# Recognition of a carrier domain by a nanobody

A protein surface that places nonpolar side chains beside carboxylates poses a double problem: a partner must shield the former from water without leaving the latter buried and unpaired. Such a site occurs on the carrier domain-containing protein of *Methylogaea oryzae*, the target of this nanobody design. The structures and effects on binding described here are plausible, but all were computed and none measured.

Target sequence: MKEEILAKVAEYIINAGDLKLKPEEVTENLSLKDDLDLDSVGSLTAIMDLEEHYDIVVEDKQLLGLQTVGDVVALIESGLAAKS

Starting nanobody: QVQLQESGGGLVQAGGSLRLTCALSERVRSFFAVGWFRQPPGKEREFVASLIYRIGEAHYTDSVKGRFTISRDNAENTLYLQMNSLKTEDTAVYYCAASRSPNWDDPEAYGYWGQGTQVTVSS

The predicted pose of the binder on its target:
Amino acid sequence: MKEEILAKVAEYIINAGDLKLKPEEVTENLSLKDDLDLDSVGSLTAIMDLEEHYDIVVEDKQLLGLQTVGDVVALIESGLAAKS
Amino acid sequence: QVQLQESGGGLVQAGGSLRLTCALSERVRSFFAVGWFRQPPGKEREFVASLIYRIGEAHYTDSVKGRFTISRDNAENTLYLQMNSLKTEDTAVYYCAASRSPNWDDPEAYGYWGQGTQVTVSS
């Protein structure tokens, strides 16, 4: 379910950026860079941890243009759909 | 089992060039960072260069910027270090290393290491 994916994405983003936020404060519209101060290394950390958690493969070209938390959620949803 | 093997070291005169090669048993993309460290005679191992391949970032210690270039092959099984304008202070054993951790310049963050290749720069 998308809500469960958002919660897990939020958890990993918070961990990757060492952010002082609760998962419920991380909404889909937040910008990774501008709202969460997450740089490219932090974003990749979250993505690679999510790849391991969900046992999915994110193609490197899919990392281009990620701007919001919602983009990460969509990325994970796409990876899970490709498994089934 | 991750395996890394360096080659391309040797003796070269100051101002010369060498290209180090690291063969990896896994693709470069499976690691957060891959890189090169060196241990000068009588000193601790120090960071030289790293590649965070999936985001295309290369990082270098200040003393090698503009002289060394880290890169990889298209098949992602080989990491290179092109060393130009070599100086005697570049003399060291050079190690290829890989990490699943984001701490790209910390040797303690790297869990996988090659055996090392000697680079000797003579005056």

Numbering is sequential along each chain, with no antibody scheme applied.

In the starting model, binder Phe32 of CDR1 lay against target Val41, Leu44, Thr45 and Met48. In CDR2, Arg54 formed salt bridges with target Glu51 and Asp60, hydrogen-bonded to the backbone of Val58, and rested against Leu44, Met48, Asp60 and Leu63. Binder Ile55 met target Ser40 and Leu44, while binder Glu57 hydrogen-bonded to that serine. Binder Arg29 also engaged the target's Asp60 and Val58 backbone.

Each round made replacements in the best nanobody so far, called the reference, and was judged against it.

## Round 1: S30Y and F32S

Predicted affinity decreased sharply with S30Y and F32S. Binder Ser30 had only grazed target Met48, whereas Phe32 had covered the patch from target Val41 to Met48. The variant could not be placed reliably. Loss of the ring's nonpolar surface was the likelier cause, although the replacements were not separated.

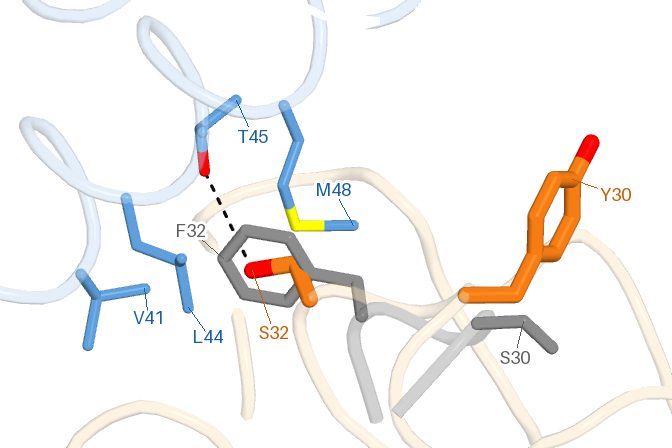
F32S and S30Y beside target Val41, Leu44, Thr45 and Met48, with old side chains gray, new ones orange and target residues blue. Here and below, any dashes link polar atoms that lie close in one sampled model; the discussion ignores those that don't recur across predictions.

## Round 2: Y53H, R54I and I55Q

The combination of Y53H, R54I and I55Q scored far below the reference. No dependable binding geometry emerged. Binder Tyr53 had been marginal to the interface, but isoleucine could not reproduce the salt bridges of Arg54, and glutamine made position 55 polar where it had met target Leu44. Either change could have contributed.

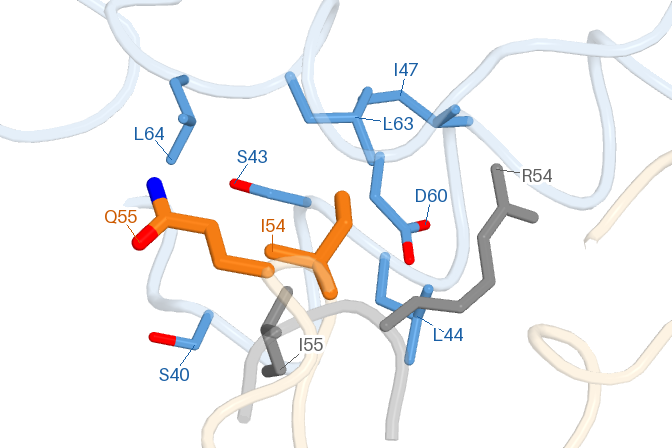
R54I and I55Q near target Ser40, Leu44, Asp60 and Leu63.

## Round 3: F32L, Y53K and R54Y

Together, F32L, Y53K and R54Y caused a large decrease in predicted affinity. The binder lost both the ring over the nonpolar patch and the cation paired with target Glu51 and Asp60, and its placement became uncertain. A lysine next door evidently did not make up the deficit.

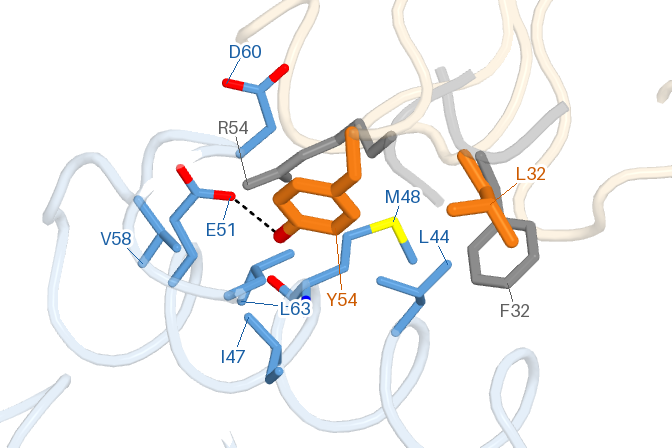
R54Y and F32L with target Leu44, Met48, Glu51 and Asp60.

## Round 4: F32L and R54H

With F32L and R54H, the nanobody again scored far below the reference. Histidine is shorter than arginine and mostly uncharged at neutral pH, so it probably could not span the target's carboxylates. Without a trustworthy complex, its effect could not be distinguished from that of the leucine.

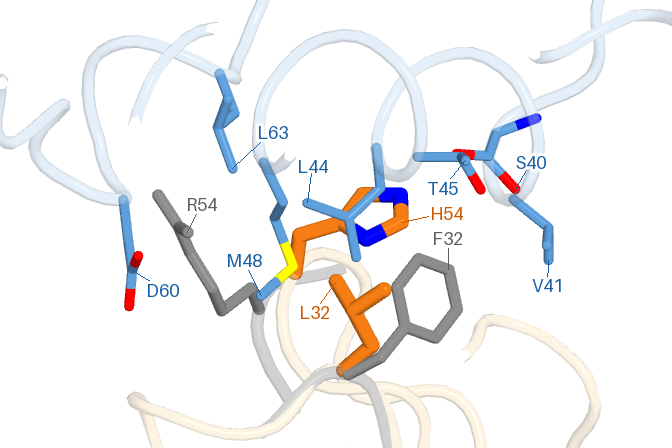
R54H and F32L, laid onto the earlier design's pose, near target Val41, Leu44, Met48 and Asp60.

## Round 5: S30N, Y53W and W104Y

Predicted affinity increased with S30N, Y53W and W104Y, and this variant became the reference. In CDR3, Trp104 had made no persistent contact, but Tyr104 settled against target Val41, as did the unchanged binder Ile52. Binder Asn30 skimmed target Met48 as serine had, and Trp53 gave up a faint contact with target Asp60. Better burial of Val41 was a plausible source of the gain, though no replacement was tested alone.

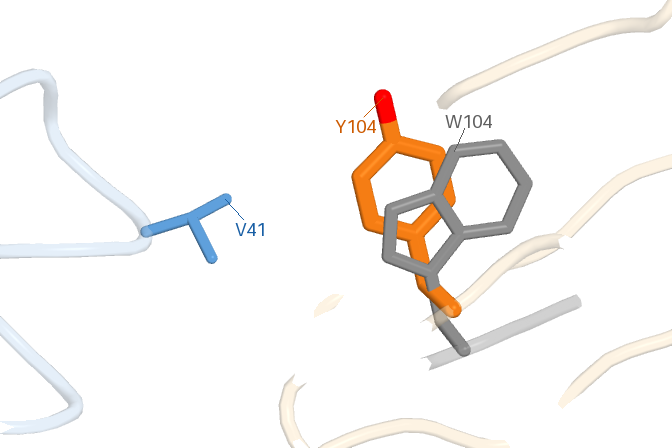
W104Y beside target Val41.

## Round 6: I55Y and Y104F

A steep decrease in predicted affinity followed I55Y and Y104F. In the reference, binder Ile55 lay against target Ser40 and Leu63, where a tyrosine may have fitted poorly. The second replacement removed the hydroxyl from the ring beside target Val41. The modelled complex was too uncertain to apportion the loss.

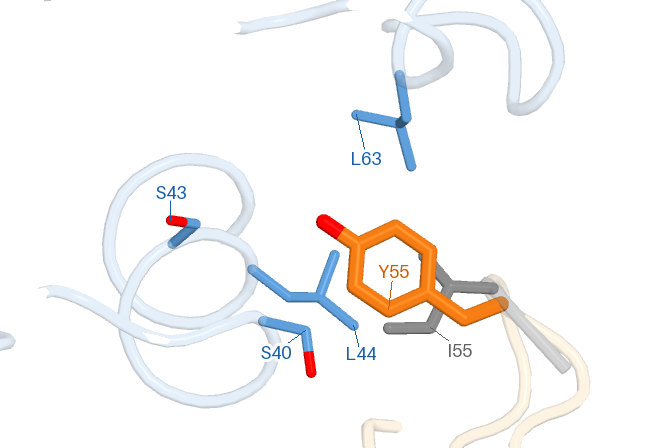
I55Y among target Ser40, Ser43, Leu44 and Leu63.

## Round 7: R54F and I55Y

The aromatic pair R54F and I55Y scored far below the reference. It yielded no convincing arrangement on the target. Phenylalanine offered nonpolar surface, but neither a charge for target Glu51 and Asp60 nor a hydrogen-bond donor for the Val58 backbone. Binder Tyr55, shared with the previous round, may have added to the damage.

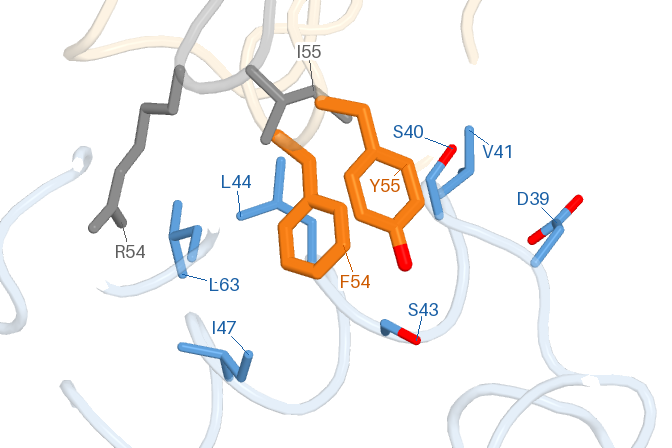
R54F and I55Y, superimposed on the earlier design's pose, near target Ser40, Leu44, Ile47 and Leu63.

## Round 8: F31L and A58P

The variant carrying F31L and A58P scored above the reference and took its place. The contacts did not explain this: binder Leu31 brushed target Met48 just as phenylalanine had, and binder position 58 had no stable contact before or after. Proline restricts the backbone and might have steadied CDR2.

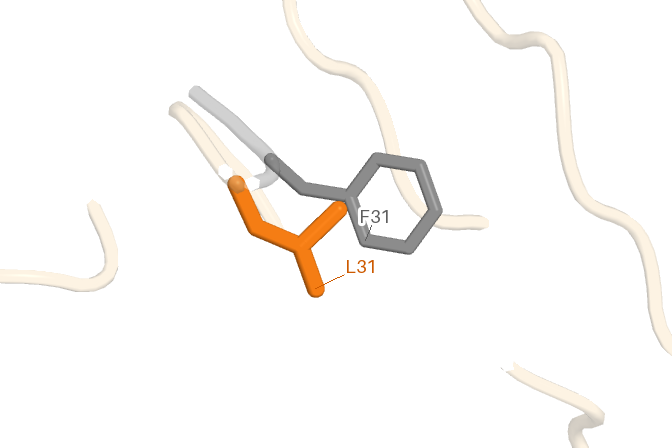
F31L, with no target residue close enough to be drawn.

## Round 9: I55V and Y104F

I55V and Y104F decreased predicted affinity greatly. Binder Val55 still met target Leu63, and binder Phe104 still met target Val41, so the pattern of contacts gave no explanation. Only a methylene and a hydroxyl had been removed, suggesting that at least one of these positions was sensitive to fine differences in shape or polarity.

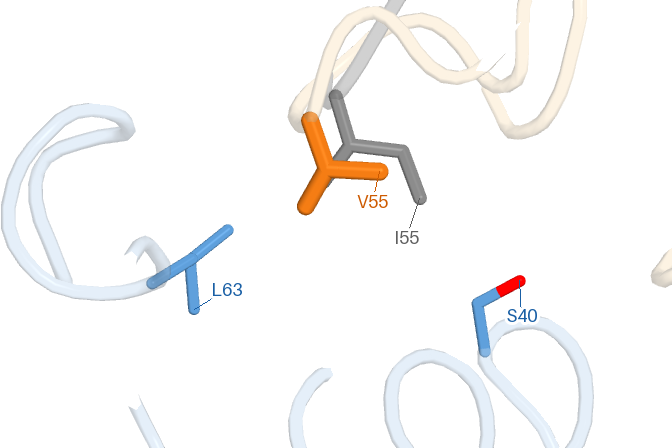
I55V beside target Ser40 and Leu63.

## Round 10: R29S and N30S

Predicted affinity was essentially unchanged by R29S and N30S, and the reference was retained. Binder Arg29 lost its hydrogen bond to the target's Val58 backbone, both serines lay at the fringe of target Met48, and binder Arg54 gained packing against that methionine. The hydrogen bond was apparently either worth little or compensated.

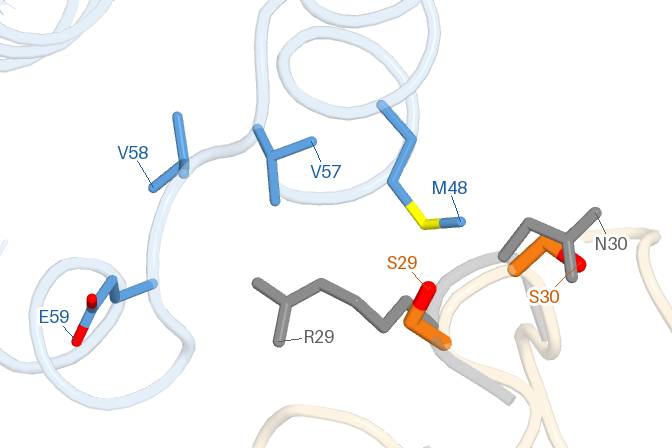
R29S and N30S near target Met48, Val57, Val58 and Glu59.

## Round 11: V28I and G56V

An increase in predicted affinity accompanied V28I and G56V, and both were carried into the new reference. Neither position held a lasting contact with the target, before or after. An indirect effect on the shape of CDR1 or CDR2 was possible, but the contacts left the cause open.

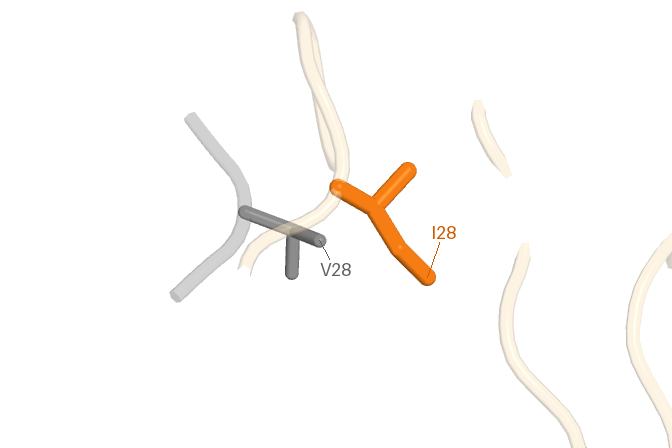
V28I, with the old binder laid onto the new pose and no target residue near enough to draw.

## Round 12: F32L and I55M

The F32L and I55M variant scored far below the reference. Binder Leu32 kept target Leu44 and Met48 but no longer reached Val41 or Thr45. Binder Met55 exchanged target Leu63 for Ser40 and Leu44, and binder Arg54 also gained contact with Leu44. Both replacements preserved nonpolar character, which suggested that shape mattered as well.

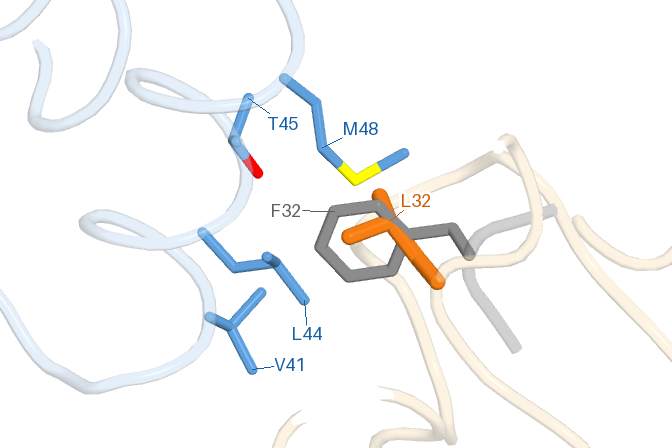
F32L against target Val41, Leu44, Thr45 and Met48.

## Round 13: F32I and P102E

Introducing F32I and P102E strongly decreased predicted affinity. Of the patch that the ring had covered, binder Ile32 retained only target Met48. Binder Pro102 had lightly touched target Val41 and Thr45, and the glutamate formed a hydrogen bond to that threonine. Any benefit from this bond was probably outweighed by the lost packing.

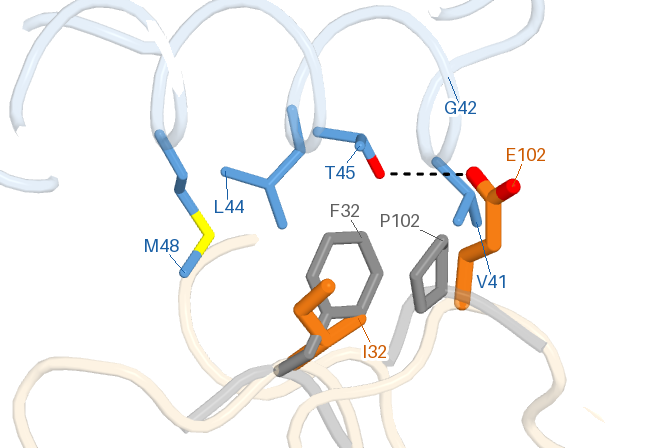
F32I and P102E with target Val41, Leu44, Thr45 and Met48.

## Round 14: F32L and P102F

Pairing F32L with P102F gave a design that scored far below the reference. Its position on the target was unresolved. Although binder position 102 bordered target Val41 and Thr45, a ring there apparently could not stand in for Phe32, and removing proline may also have disturbed CDR3.

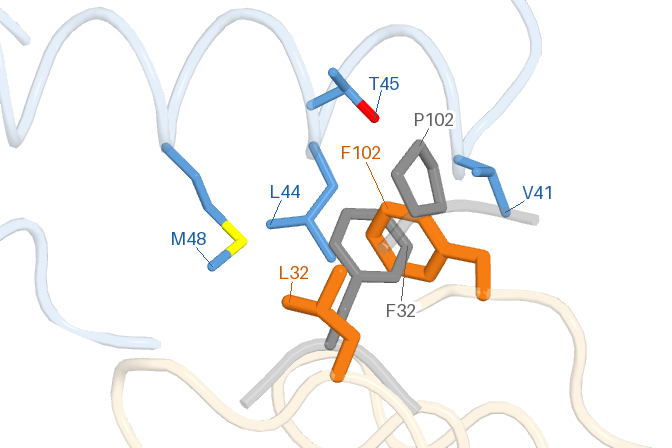
F32L and P102F beside target Val41, Leu44, Thr45 and Met48.

## Round 15: N30S and L31F

The reversions N30S and L31F decreased predicted affinity. Both positions stayed in glancing contact with target Met48, but position 30 lost its slight touch on target Glu52. Binder Arg29 gained a salt bridge to target Glu51 and a hydrogen bond to the Val58 backbone, while binder framework residue Glu76 came close to target Asp60. Repulsion between those carboxylates may have offset the new bonds. The result supported keeping Asn30 and Leu31 without showing which mattered.

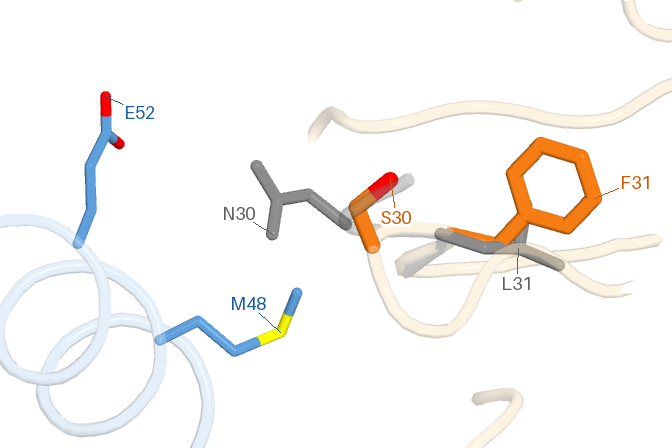
N30S and L31F near target Met48 and Glu52.

## Round 16: I55Q and E57L

With I55Q and E57L, the design scored far below the reference. No reliable complex was obtained. The replacements inverted the local chemistry, putting an amide where isoleucine had met target Leu63 and a hydrocarbon where glutamate had hydrogen-bonded to target Ser40. Either mismatch could have been costly.

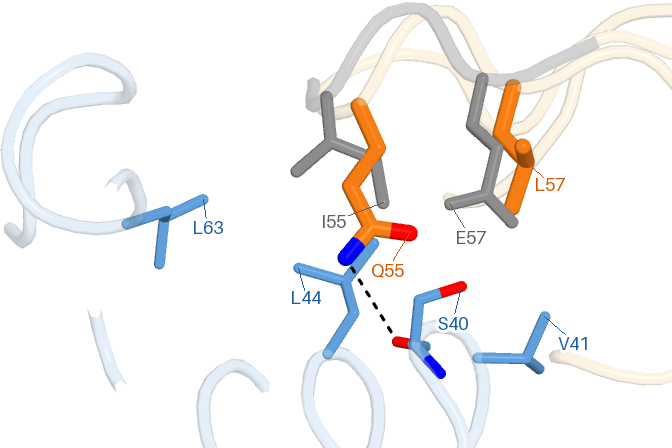
I55Q and E57L with target Ser40, Val41, Leu44 and Leu63.

## Round 17: F32Y and P102K

F32Y and P102K brought a large decrease in predicted affinity. Binder Tyr32 held target Thr45 and Met48 but lost Val41 and Leu44, and binder Lys102 only skirted target Ala16, Val41 and Thr45. Elsewhere in the binder, Tyr104 lost its packing on target Val41, while Arg54 gained target Leu44. The added hydroxyl, the new charge or both may have hindered burial of the nonpolar patch.

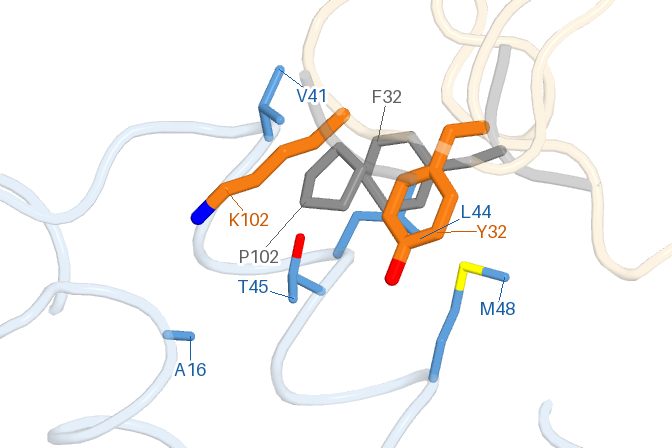
F32Y and P102K near target Ala16, Val41, Leu44, Thr45 and Met48.

## Round 18: R54S and P102L

The R54S and P102L variant scored far below the reference. It could not be positioned with confidence. Serine lacked the charge to pair with target Glu51 and Asp60 and probably the length to reach Leu63. This seemed the greater loss, although a contribution from replacing binder Pro102 could not be excluded.

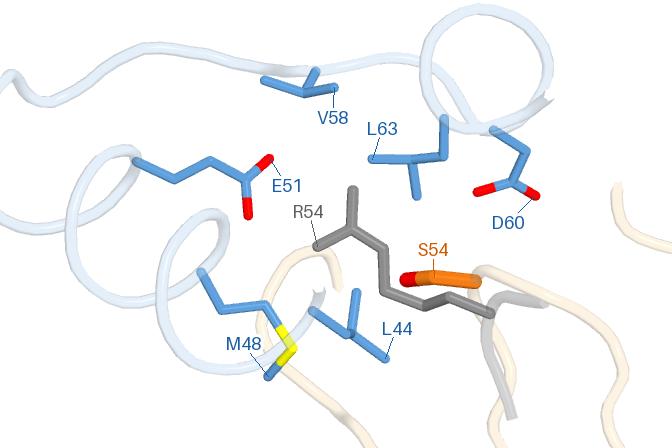
R54S with target Glu51, Val58, Asp60 and Leu63.

## The resulting design

The reference established in round 11 was the best overall and scored far above the starting nanobody. It carried V28I, S30N, F31L, Y53W, G56V, A58P and W104Y, and its interface was predicted with confidence.

Final sequence: QVQLQESGGGLVQAGGSLRLTCALSERIRNLFAVGWFRQPPGKEREFVASLIWRIVEPHYTDSVKGRFTISRDNAENTLYLQMNSLKTEDTAVYYCAASRSPNYDDPEAYGYWGQGTQVTVSS

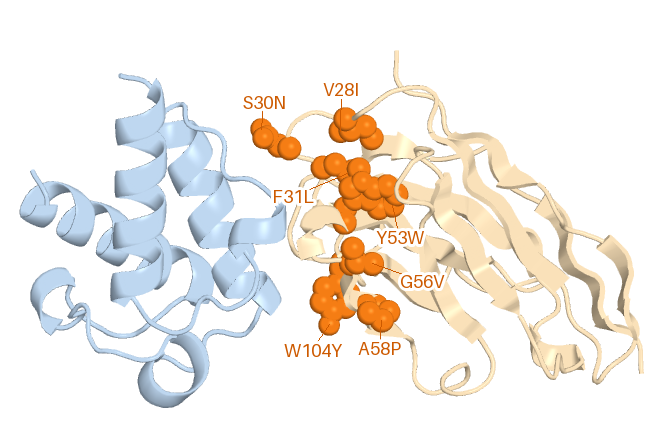
The whole final complex, with the target pale blue, the binder pale orange and side chains that differ from the start as orange spheres.

## What this target wants from a binder

The predictions favored phenylalanine at binder position 32, spanning the helical patch of target Val41, Leu44, Thr45 and Met48, and arginine at position 54, pairing with target Glu51 and Asp60 while hydrogen-bonding to the Val58 backbone. Around these, they favored binder Ile55 against target Leu63, binder Glu57 as a hydrogen-bond partner for target Ser40, and binder Ile52 and Tyr104 against target Val41.

Every variant that replaced binder Phe32, Arg54, Ile55, Glu57, Pro102 or Tyr104 scored far below its reference, although none of those replacements was made alone. The changes to avoid were therefore loss of the long cation at 54, smaller or more polar side chains at 32, and even conservative alterations at 55 or 104. Predicted affinity increased when the central contacts were preserved and their surroundings adjusted, through added packing on target Val41 and replacements at loop positions with little or no direct contact.